# A nanobody interface with a bacterial DUF2283 domain-containing protein

The target is a DUF2283 domain-containing protein from bacteria.

Target sequence: METIRATIEWTPEIDRFVLWNDDLAGRAFVPEPFGDVTDNLLLELDEHEQETGRIVGVELAILEFDRWDDLPKLDLLWQLPGQEPLPLDELLRREQRRLRQQVARAASPA

Starting nanobody (VHH), numbered sequentially along the chain: QVQLQESGGGLVQPGGSLRLSCAASGTIIRTNSMGWYRQAPGKERELVASIIASGYTFYAESVEGRFTISRDNVKNTLYLQMNSLKPEDTAMYYCRDFRHDSWGQGTQVTVSS

Predicted complex (target, then binder):
Amino acid sequence: METIRATIEWTPEIDRFVLWNDDLAGRAFVPEPFGDVTDNLLLELDEHEQETGRIVGVELAILEFDRWDDLPKLDLLWQLPGQEPLPLDELLRREQRRLRQQVARAASPA
Amino acid sequence: QVQLQESGGGLVQPGGSLRLSCAASGTIIRTNSMGWYRQAPGKERELVASIIASGYTFYAESVEGRFTISRDNVKNTLYLQMNSLKPEDTAMYYCRDFRHDSWGQGTQVTVSS
């Protein structure tokens, strides 16, 4: 199972969470939908606009974060800076837990 | 460095049309979430249209059906087609690259009879 370097692009203003494969930074891609309306795998293209089979990123709607559990299985470990490599589903479940905690704290300000 | 330069603003009569352009350098906008904001005098800057990395588009309710965001990957340019313009659309319009949190300088749109 391949380990890739990853970063999170968190853009709540436009309801976007993107997990980027930084080993493929700047590569051209096409979206492949999964799950709900705006959830996409971002599939790498080569210089001839042909799919290579590699994943540039995963794009998700933040407002639908409770549905991030229905994910495609990928044979990759995603490593965020300073953290252990994780499969996509485990990484996203951890991010869901963080989001649920943030929502709970916002409803109960100290 | 990412640079964004808007153009295409001007004075137009109500009901008219304009197309704004945002030429990008230092980034390839095909892969970036991008947006158009506007700011009228005395008001807060507001998001009016966005396009996400996958190509889906979103619009503020006040412009839905009248404005269209698009991009040209060959020219590396973001567009805002504005139709059926109203006086309340008068504002400074700004292009934003969300991936790099970069802004253009703005282009003025004035809708006046």
């Amino acid at each position: 199972m391949e380990t890739i370097r990853a970063t999170i692009e968190w853009t709540p203003e436009i309801d976007r969470f993107v997990l980027w494969n930084d080993d493929l930074a700047g590569r051209a891609f096409v979206p492949e939908p999964f799950g709900d309306v705006t959830d996409n795998l971002l599939l790498e293209l080569d210089e001839h606009e042909q799919e290579t089979g590699r994943i540039v990123g995963v794009e998700l709607a933040i407002l639908e974060f409770d549905r991030w559990d229905d994910l495609p299985k990928l044979d990759l470990l995603w490593q965020l800076p300073g953290q252990e490599p994780l499969p996509l589903d485990e990484l996203l479940r951890r991010e869901q837990r963080r989001l649920r905690q943030q929502v709970a704290r916002a409803a109960s300000p100290a | 460095q990412v640079q964004l330069q808007e153009s295409g603003g001007g004075l137009v009569q109500p009901g008219g049309s304009l197309r704004l352009s945002c030429a990008a350098s230092g980034t390839i906008i095909r892969t970036n979430s991008m947006g158009w904001y506007r700011q009228a005098p005395g008001k807060e800057r507001e998001l009016v249209a966005s396009i996400i990395a996958s190509g889906y588009t979103f619009y503020a309710e006040s412009v839905e059906g009248r404005f269209t965001i698009s991009r040209d990957n060959v020219k590396n340019t973001l567009y805002l087609q504005m139709n059926s313009l109203k006086p309340e659309d008068t504002a400074m319009y700004y292009c934003r690259d969300f991936r790099h949190d970069s802004w253009g300088q703005g282009t003025q749109v004035t809708v006046s009879s």

All structures here are computer models, and the effects on binding are predicted from them, not measured.

## CDR2 position 53

Trial 1 makes the substitution p.Ala53Phe in the binder, and the design ranks far lower than the starting nanobody, which remains the incumbent. Ala53 contributes a backbone hydrogen bond to Glu59, on a target strand. With phenylalanine, the complex cannot be modelled reliably, so there are no new contacts to interpret. The rigid ring may be too large for the space available.

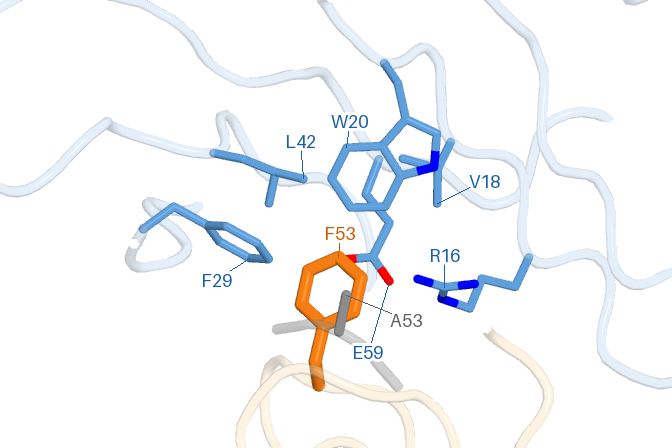
The p.Ala53Phe site near target Val18, Trp20, Phe29, Leu42 and Glu59, with the old side chain in gray, the new one in orange and target residues in blue. In every panel, a dashed line is a polar contact in that particular model; the description keeps to bonds found in a majority of the models.

Trial 2 tests p.Ala53Ile. Predicted affinity increases, and this design becomes the incumbent. Ile53 keeps the backbone bond to target Glu59 and reaches a hydrophobic cluster on the target's strands: Val18, Trp20, Phe29 and Leu42. The gain comes even though binder Ser54 loses its hydrogen bond to Glu59 and its packing against target Asn40. A branched aliphatic side chain apparently fills a space that alanine leaves open and phenylalanine overfills.

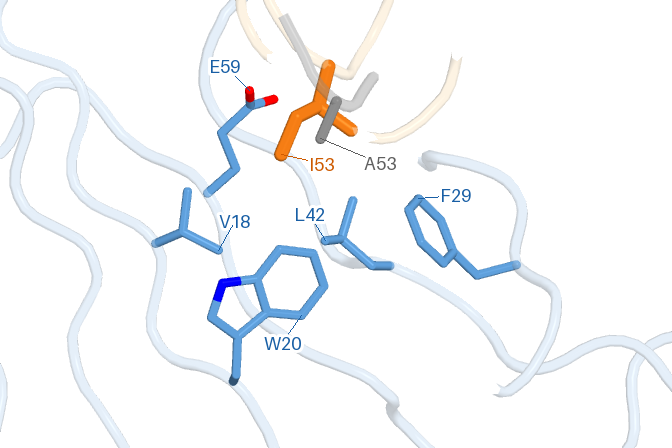
The p.Ala53Ile site with target Val18, Trp20, Phe29, Leu42 and Glu59.

## Contacts across the three CDRs

Trial 3 introduces p.Arg99Lys in CDR3, and the design scores level with the incumbent, so it is not carried forward. Binder Arg99 lies against target Glu9 and Trp20 and forms a salt bridge with Glu9. Lysine keeps both the packing and the salt bridge at Glu9 but leaves Trp20. This suggests that a long, positively charged side chain matters more here than the tryptophan contact.

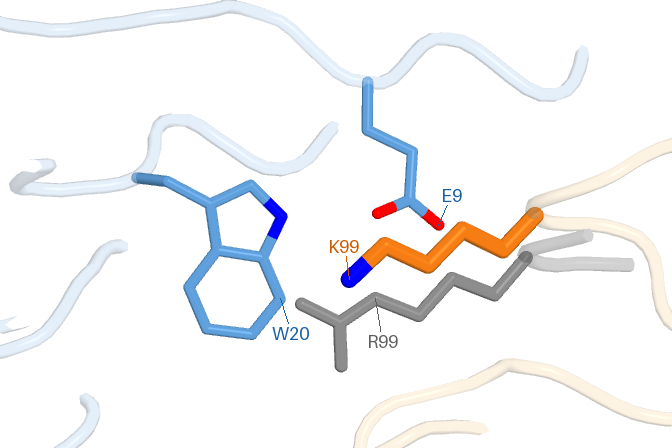
The p.Arg99Lys site with target Glu9 and Trp20.

In trial 4, p.Ile52His in CDR2 has a strongly negative predicted effect. Binder Ile52 fits against target Arg16 and Glu59, both on strands, and Thr38 in a loop. Histidine retains only Arg16. Although these neighbours are polar or charged, their side chains include carbon surfaces that an isoleucine can cover, and a flat, polar ring seems a poor replacement.

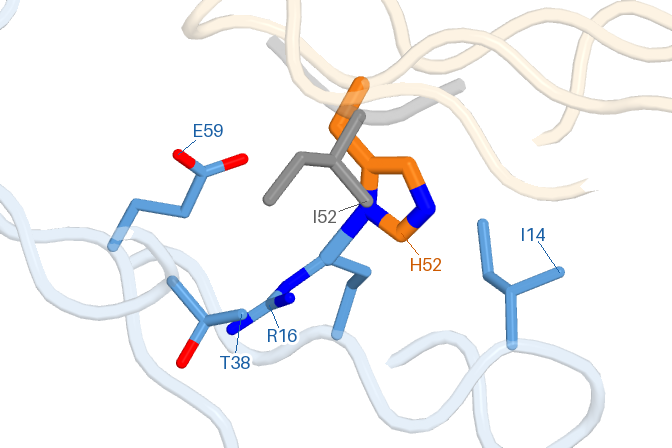
The p.Ile52His site with target Ile14, Arg16, Thr38 and Glu59.

Trial 5 moves to CDR1 with p.Thr31His, which leaves predicted affinity essentially unchanged. Threonine and histidine both rest against target Phe29, and the larger residue finds no additional partner. The position appears to allow some variation in size and shape. The incumbent keeps Thr31.

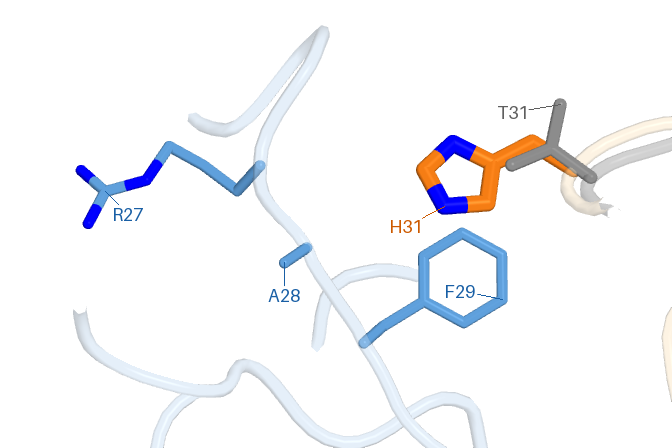
The p.Thr31His site with target Arg27, Ala28 and Phe29.

Trial 6 combines p.Ile52Gln and p.Arg96Trp, and the pair scores far below the incumbent. The substitutions remove the isoleucine that contacts target Arg16, Thr38 and Glu59, along with the CDR3 arginine that forms a salt bridge to Glu13 in a target loop. No dependable binding geometry emerges. Lost hydrophobic packing and lost charge pairing are both plausible causes, and this trial cannot separate them.

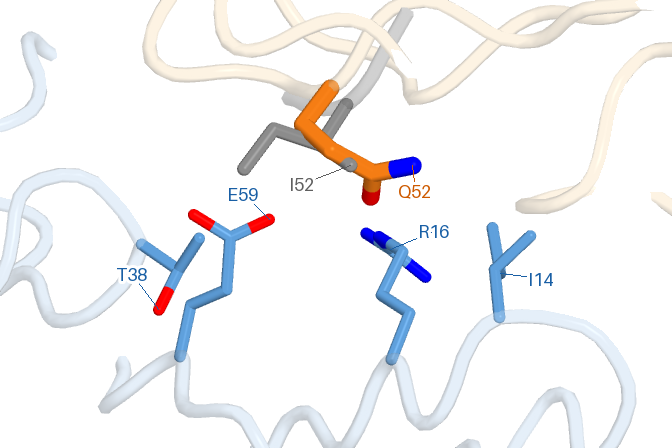
The p.Ile52Gln site with target Ile14, Arg16, Thr38 and Glu59.

With p.Phe98Glu in trial 7, predicted affinity decreases sharply. Binder Phe98, in CDR3, covers target Thr11 and Ile14, where a strand runs into a loop. Glutamate only grazes Thr11. It gives up the ring's nonpolar surface and brings a negative charge toward a stretch of target that already carries Glu9 and Glu13, which probably adds to the cost.

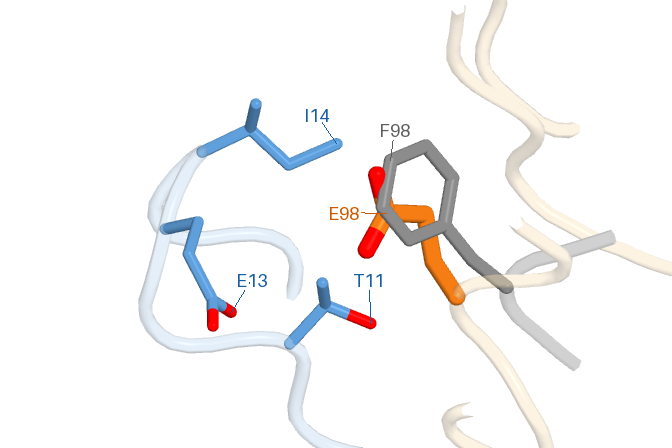
The p.Phe98Glu site with target Thr11, Glu13 and Ile14.

## CDR2 and its neighbours

Trial 8 pairs p.Thr31Ser with p.Ile52Thr, and the design ranks much lower. Ser31 leaves target Phe29 and makes only a glancing contact with Trp20, while Thr52 holds Arg16 but loses Thr38 and Glu59. Elsewhere, binder Ser50 settles against target Ile14 and binder Ser54 regains its hydrogen bond to Glu59, without rescuing the design. Both substitutions shrink a contacting side chain, so either could be responsible.

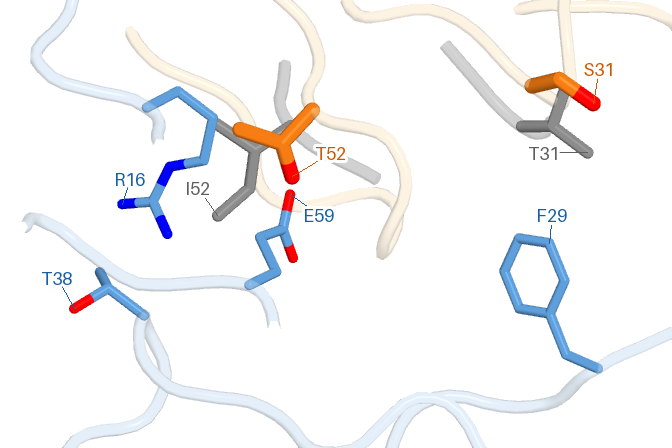
The p.Ile52Thr and p.Thr31Ser sites with target Arg16, Phe29, Thr38 and Glu59.

Trial 9 applies p.Ile52His and p.Ile53Asn together, with a large negative predicted effect. The modelled complex is too uncertain to assign contacts. His52 is already very costly alone in trial 4, so the contribution of Asn53 is unknown. On chemical grounds, an amide is an unlikely match for target Val18, Trp20, Phe29 and Leu42, which offer it little hydrogen bonding in exchange for leaving water.

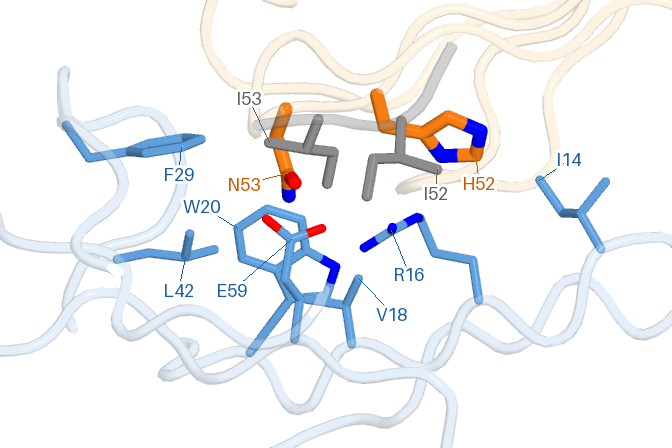
The p.Ile53Asn and p.Ile52His sites with target Arg16, Val18, Trp20, Phe29, Leu42 and Glu59.

## CDR3 and the target's Glu9 to Ile14 segment

Trial 10 carries p.Phe58His and p.Arg99Asn and scores far below the incumbent. Binder Phe58, in CDR2, leans on target Thr38, whereas His58 has no consistent partner. Asn99 still touches target Glu9 but loses the salt bridge and the Trp20 contact. A new contact between binder Ser50 and target Ile14 does not compensate. The missing charge is a reasonable suspect, although the change at position 58 may also contribute.

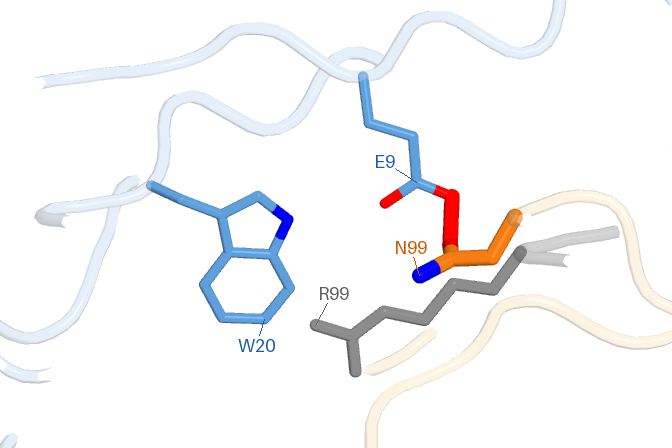
The p.Arg99Asn site with target Glu9 and Trp20.

In trial 11, p.Arg99Tyr alone brings a steep decrease in predicted affinity. Tyrosine stays against target Glu9, without the salt bridge or the contact with Trp20. Lysine also gives up Trp20, at no evident cost, so the comparison points to positive charge as the important property at binder position 99.

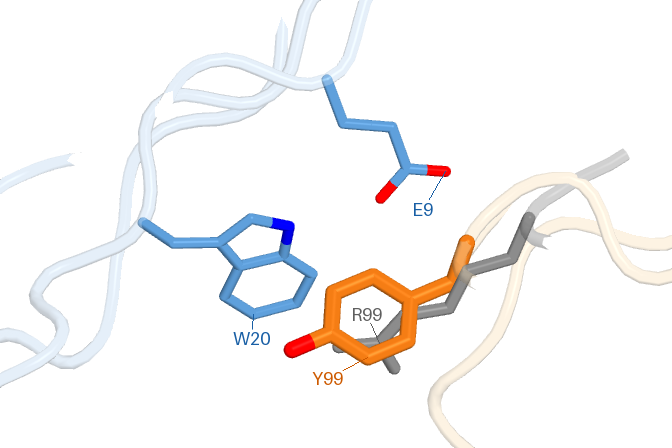
The p.Arg99Tyr site with target Glu9 and Trp20.

Trial 12 tests p.Phe98Thr, and the design ranks lower. Threonine trades the ring's contacts with target Thr11 and Ile14 for a hydrogen bond to Glu9. Around it, the backbone of binder Arg99 also bonds to Glu9 and binder Phe58 reaches Ile14, but binder Arg96 loses its salt bridge with target Glu13. The loss is milder than with glutamate, perhaps because threonine is uncharged and finds a polar partner. Neither replacement matches the phenylalanine.

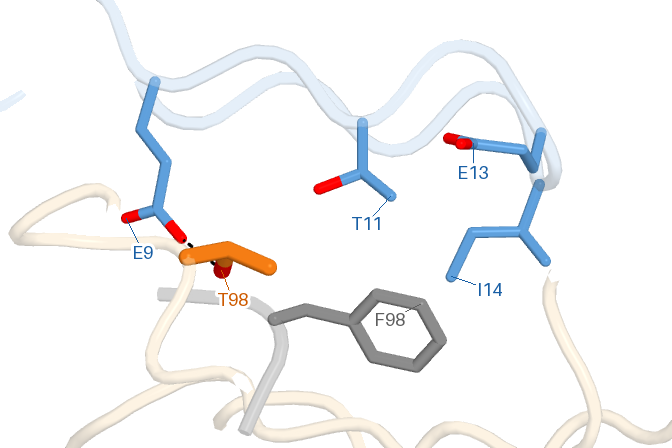
The p.Phe98Thr site with target Glu9, Thr11, Glu13 and Ile14.

## CDR2 and the target's loops

Trial 13 introduces p.Ser50Thr and p.Ile52Trp, and the predicted effect is strongly negative. Thr50 firms up a marginal contact with target Ile14. Trp52 keeps Arg16, Thr38 and Glu59 and extends to target Ile14, Asp15, Leu60 and Ala61. Binder Ser33 also gains packing and a hydrogen bond with Arg16, and binder Tyr37 bonds to target Glu13. These added contacts do not explain the outcome. Crowding by the indole is possible, but neither substitution is tested alone.

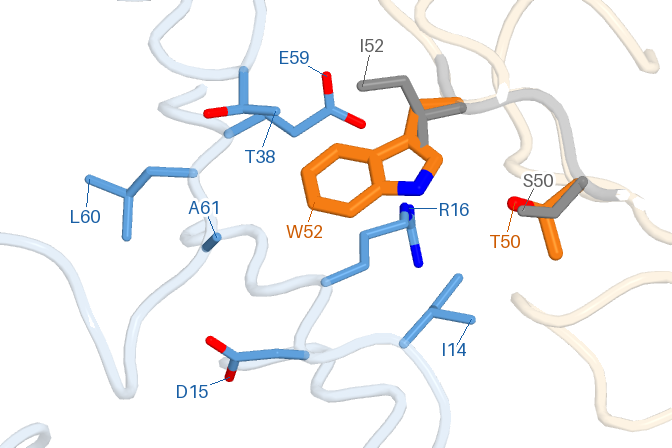
The p.Ile52Trp and p.Ser50Thr sites with target Ile14, Asp15, Arg16, Thr38, Glu59, Leu60 and Ala61.

The substitution in trial 14 is p.Tyr56Arg, which scores below the incumbent. Arginine meets the same target loop residues as tyrosine, Val37 and Thr38, but binder Ile52 loses its contact with target Glu59. A flat ring may cover this loop better than a flexible, charged chain and help hold the rest of CDR2 in place.

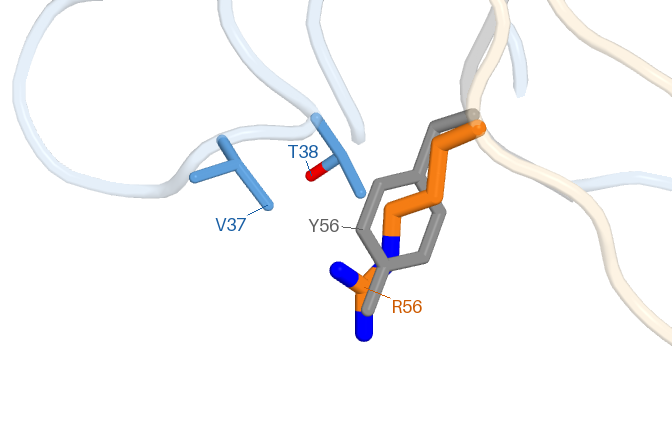
The p.Tyr56Arg site with target Val37 and Thr38.

## CDR3 at target Glu13 and Ile14

Trial 15 combines p.Arg96Glu with p.Phe98His, and predicted affinity decreases greatly. The charge reversal removes the salt bridge to target Glu13 and leaves Glu96 without a stable contact. His98 keeps target Thr11 but loses Ile14, which binder Phe58 now touches. Repulsion between the glutamates and reduced nonpolar coverage could each contribute.

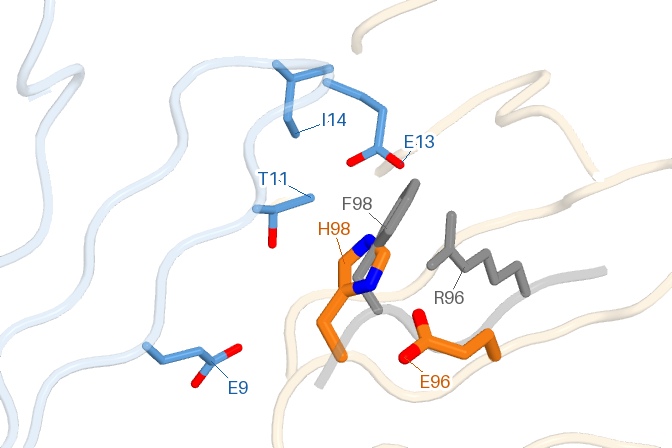
The p.Phe98His and p.Arg96Glu sites with target Glu9, Thr11, Glu13 and Ile14.

## CDR1 and the CDR2 turn

Trial 16 pairs p.Thr31His with p.Ser54Gly. The design ranks higher and becomes the incumbent, carrying both substitutions forward. His31 lies against target Phe29, as threonine does. Ser54 touches target Pro31 and hydrogen bonds to Asn40; glycine gives these up and forms a backbone hydrogen bond to Glu59. Since His31 alone is neutral in trial 5, Gly54 is the likelier source of the gain, though the two may cooperate. Glycine's conformational freedom may let the turn present its backbone to Glu59 with less strain.

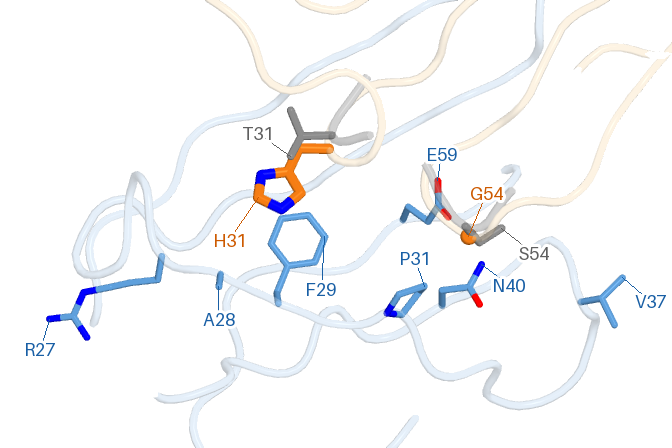
The p.Ser54Gly and p.Thr31His sites with target Phe29, Pro31, Val37, Asn40 and Glu59.

Trial 17 makes p.His31Val and p.Tyr56Val, and the design scores far below the new incumbent. Val31 still meets target Phe29, and Val56 still meets target Val37 and Thr38, so the contacts offer no explanation. The smaller side chains may cover the same partners less completely. That would fit the loss with arginine at position 56, but the two valines cannot be judged separately.

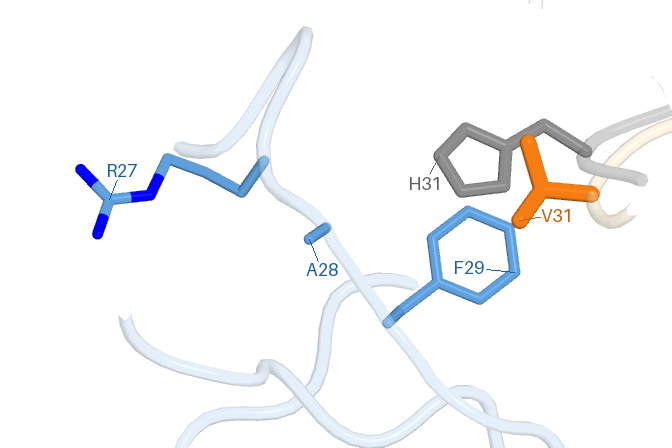
The p.His31Val site with target Arg27, Ala28 and Phe29.

In trial 18, p.Ser33Val and p.Gly54Pro together rank much lower, and the incumbent stands. Binder Ser33, in CDR1, only skims target Ile14, Arg16 and Glu59, while Gly54 bonds to Glu59 through its backbone. The variant yields no trustworthy model of the complex. Proline has no backbone NH to donate and restricts the turn, and valine may crowd a close approach to the target; either could disrupt the fit.

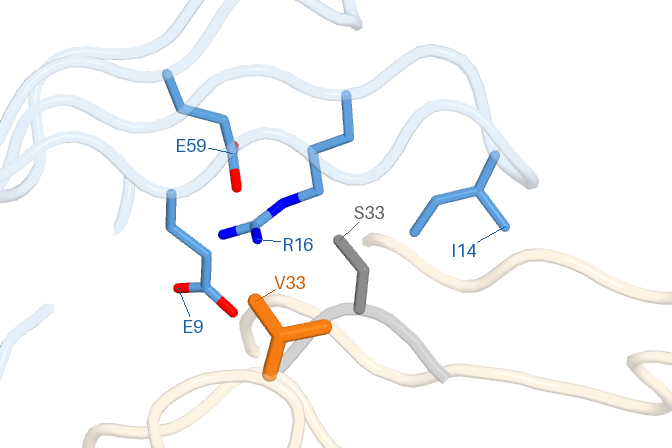
The p.Ser33Val site with target Glu9, Ile14, Arg16 and Glu59.

## The resulting interface

The best design overall is the one from trial 16, carrying p.Thr31His, p.Ala53Ile and p.Ser54Gly. It ranks far higher than the starting nanobody, and its interface is predicted with confidence.

Final sequence: QVQLQESGGGLVQPGGSLRLSCAASGTIIRHNSMGWYRQAPGKERELVASIIIGGYTFYAESVEGRFTISRDNVKNTLYLQMNSLKPEDTAMYYCRDFRHDSWGQGTQVTVSS

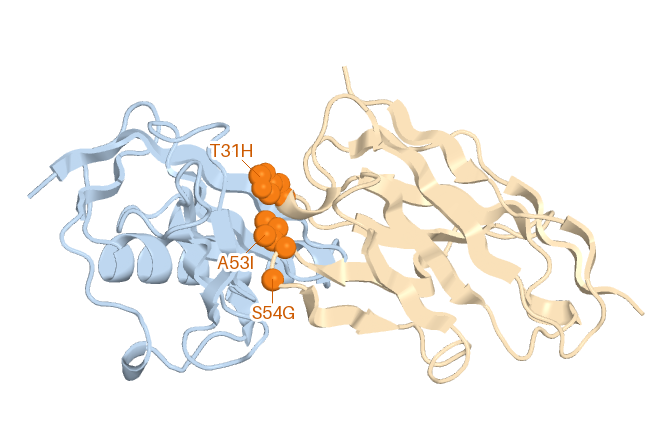
The whole final complex, with the target in pale blue, the binder in pale orange and the side chains that differ from the start as orange spheres.

## What the target wants from a binder

The predictions favor a closely fitted, hydrophobic CDR2. Binder position 53 does best with isoleucine against target Val18, Trp20, Phe29 and Leu42, and position 52 with isoleucine against target Arg16, Thr38 and Glu59. The backbones of binder residues 53 and 54 hydrogen bond to Glu59, with glycine preferred at 54 alongside His31. Tyrosine is the favored residue at binder position 56, over target Val37 and Thr38. At position 31, threonine and histidine serve about equally against target Phe29.

In CDR3, the predictions favor a nonpolar ring flanked by positive charges. Phe98 covers target Thr11 and Ile14, and Arg96 pairs with target Glu13, although Arg96 is never varied alone. Position 99 takes arginine or lysine near target Glu9, even though a salt bridge there is not evident in every model.

The changes to avoid, by prediction, are phenylalanine at binder position 53, histidine at 52, arginine at 56, polar or acidic residues at 98, and loss of the positive charge at 99. Other replacements at 52, proline at 54 and glutamate at 96 are suspect, but appear only in paired substitutions. Shape and charge matching seem to matter more against this target than simply touching more of it.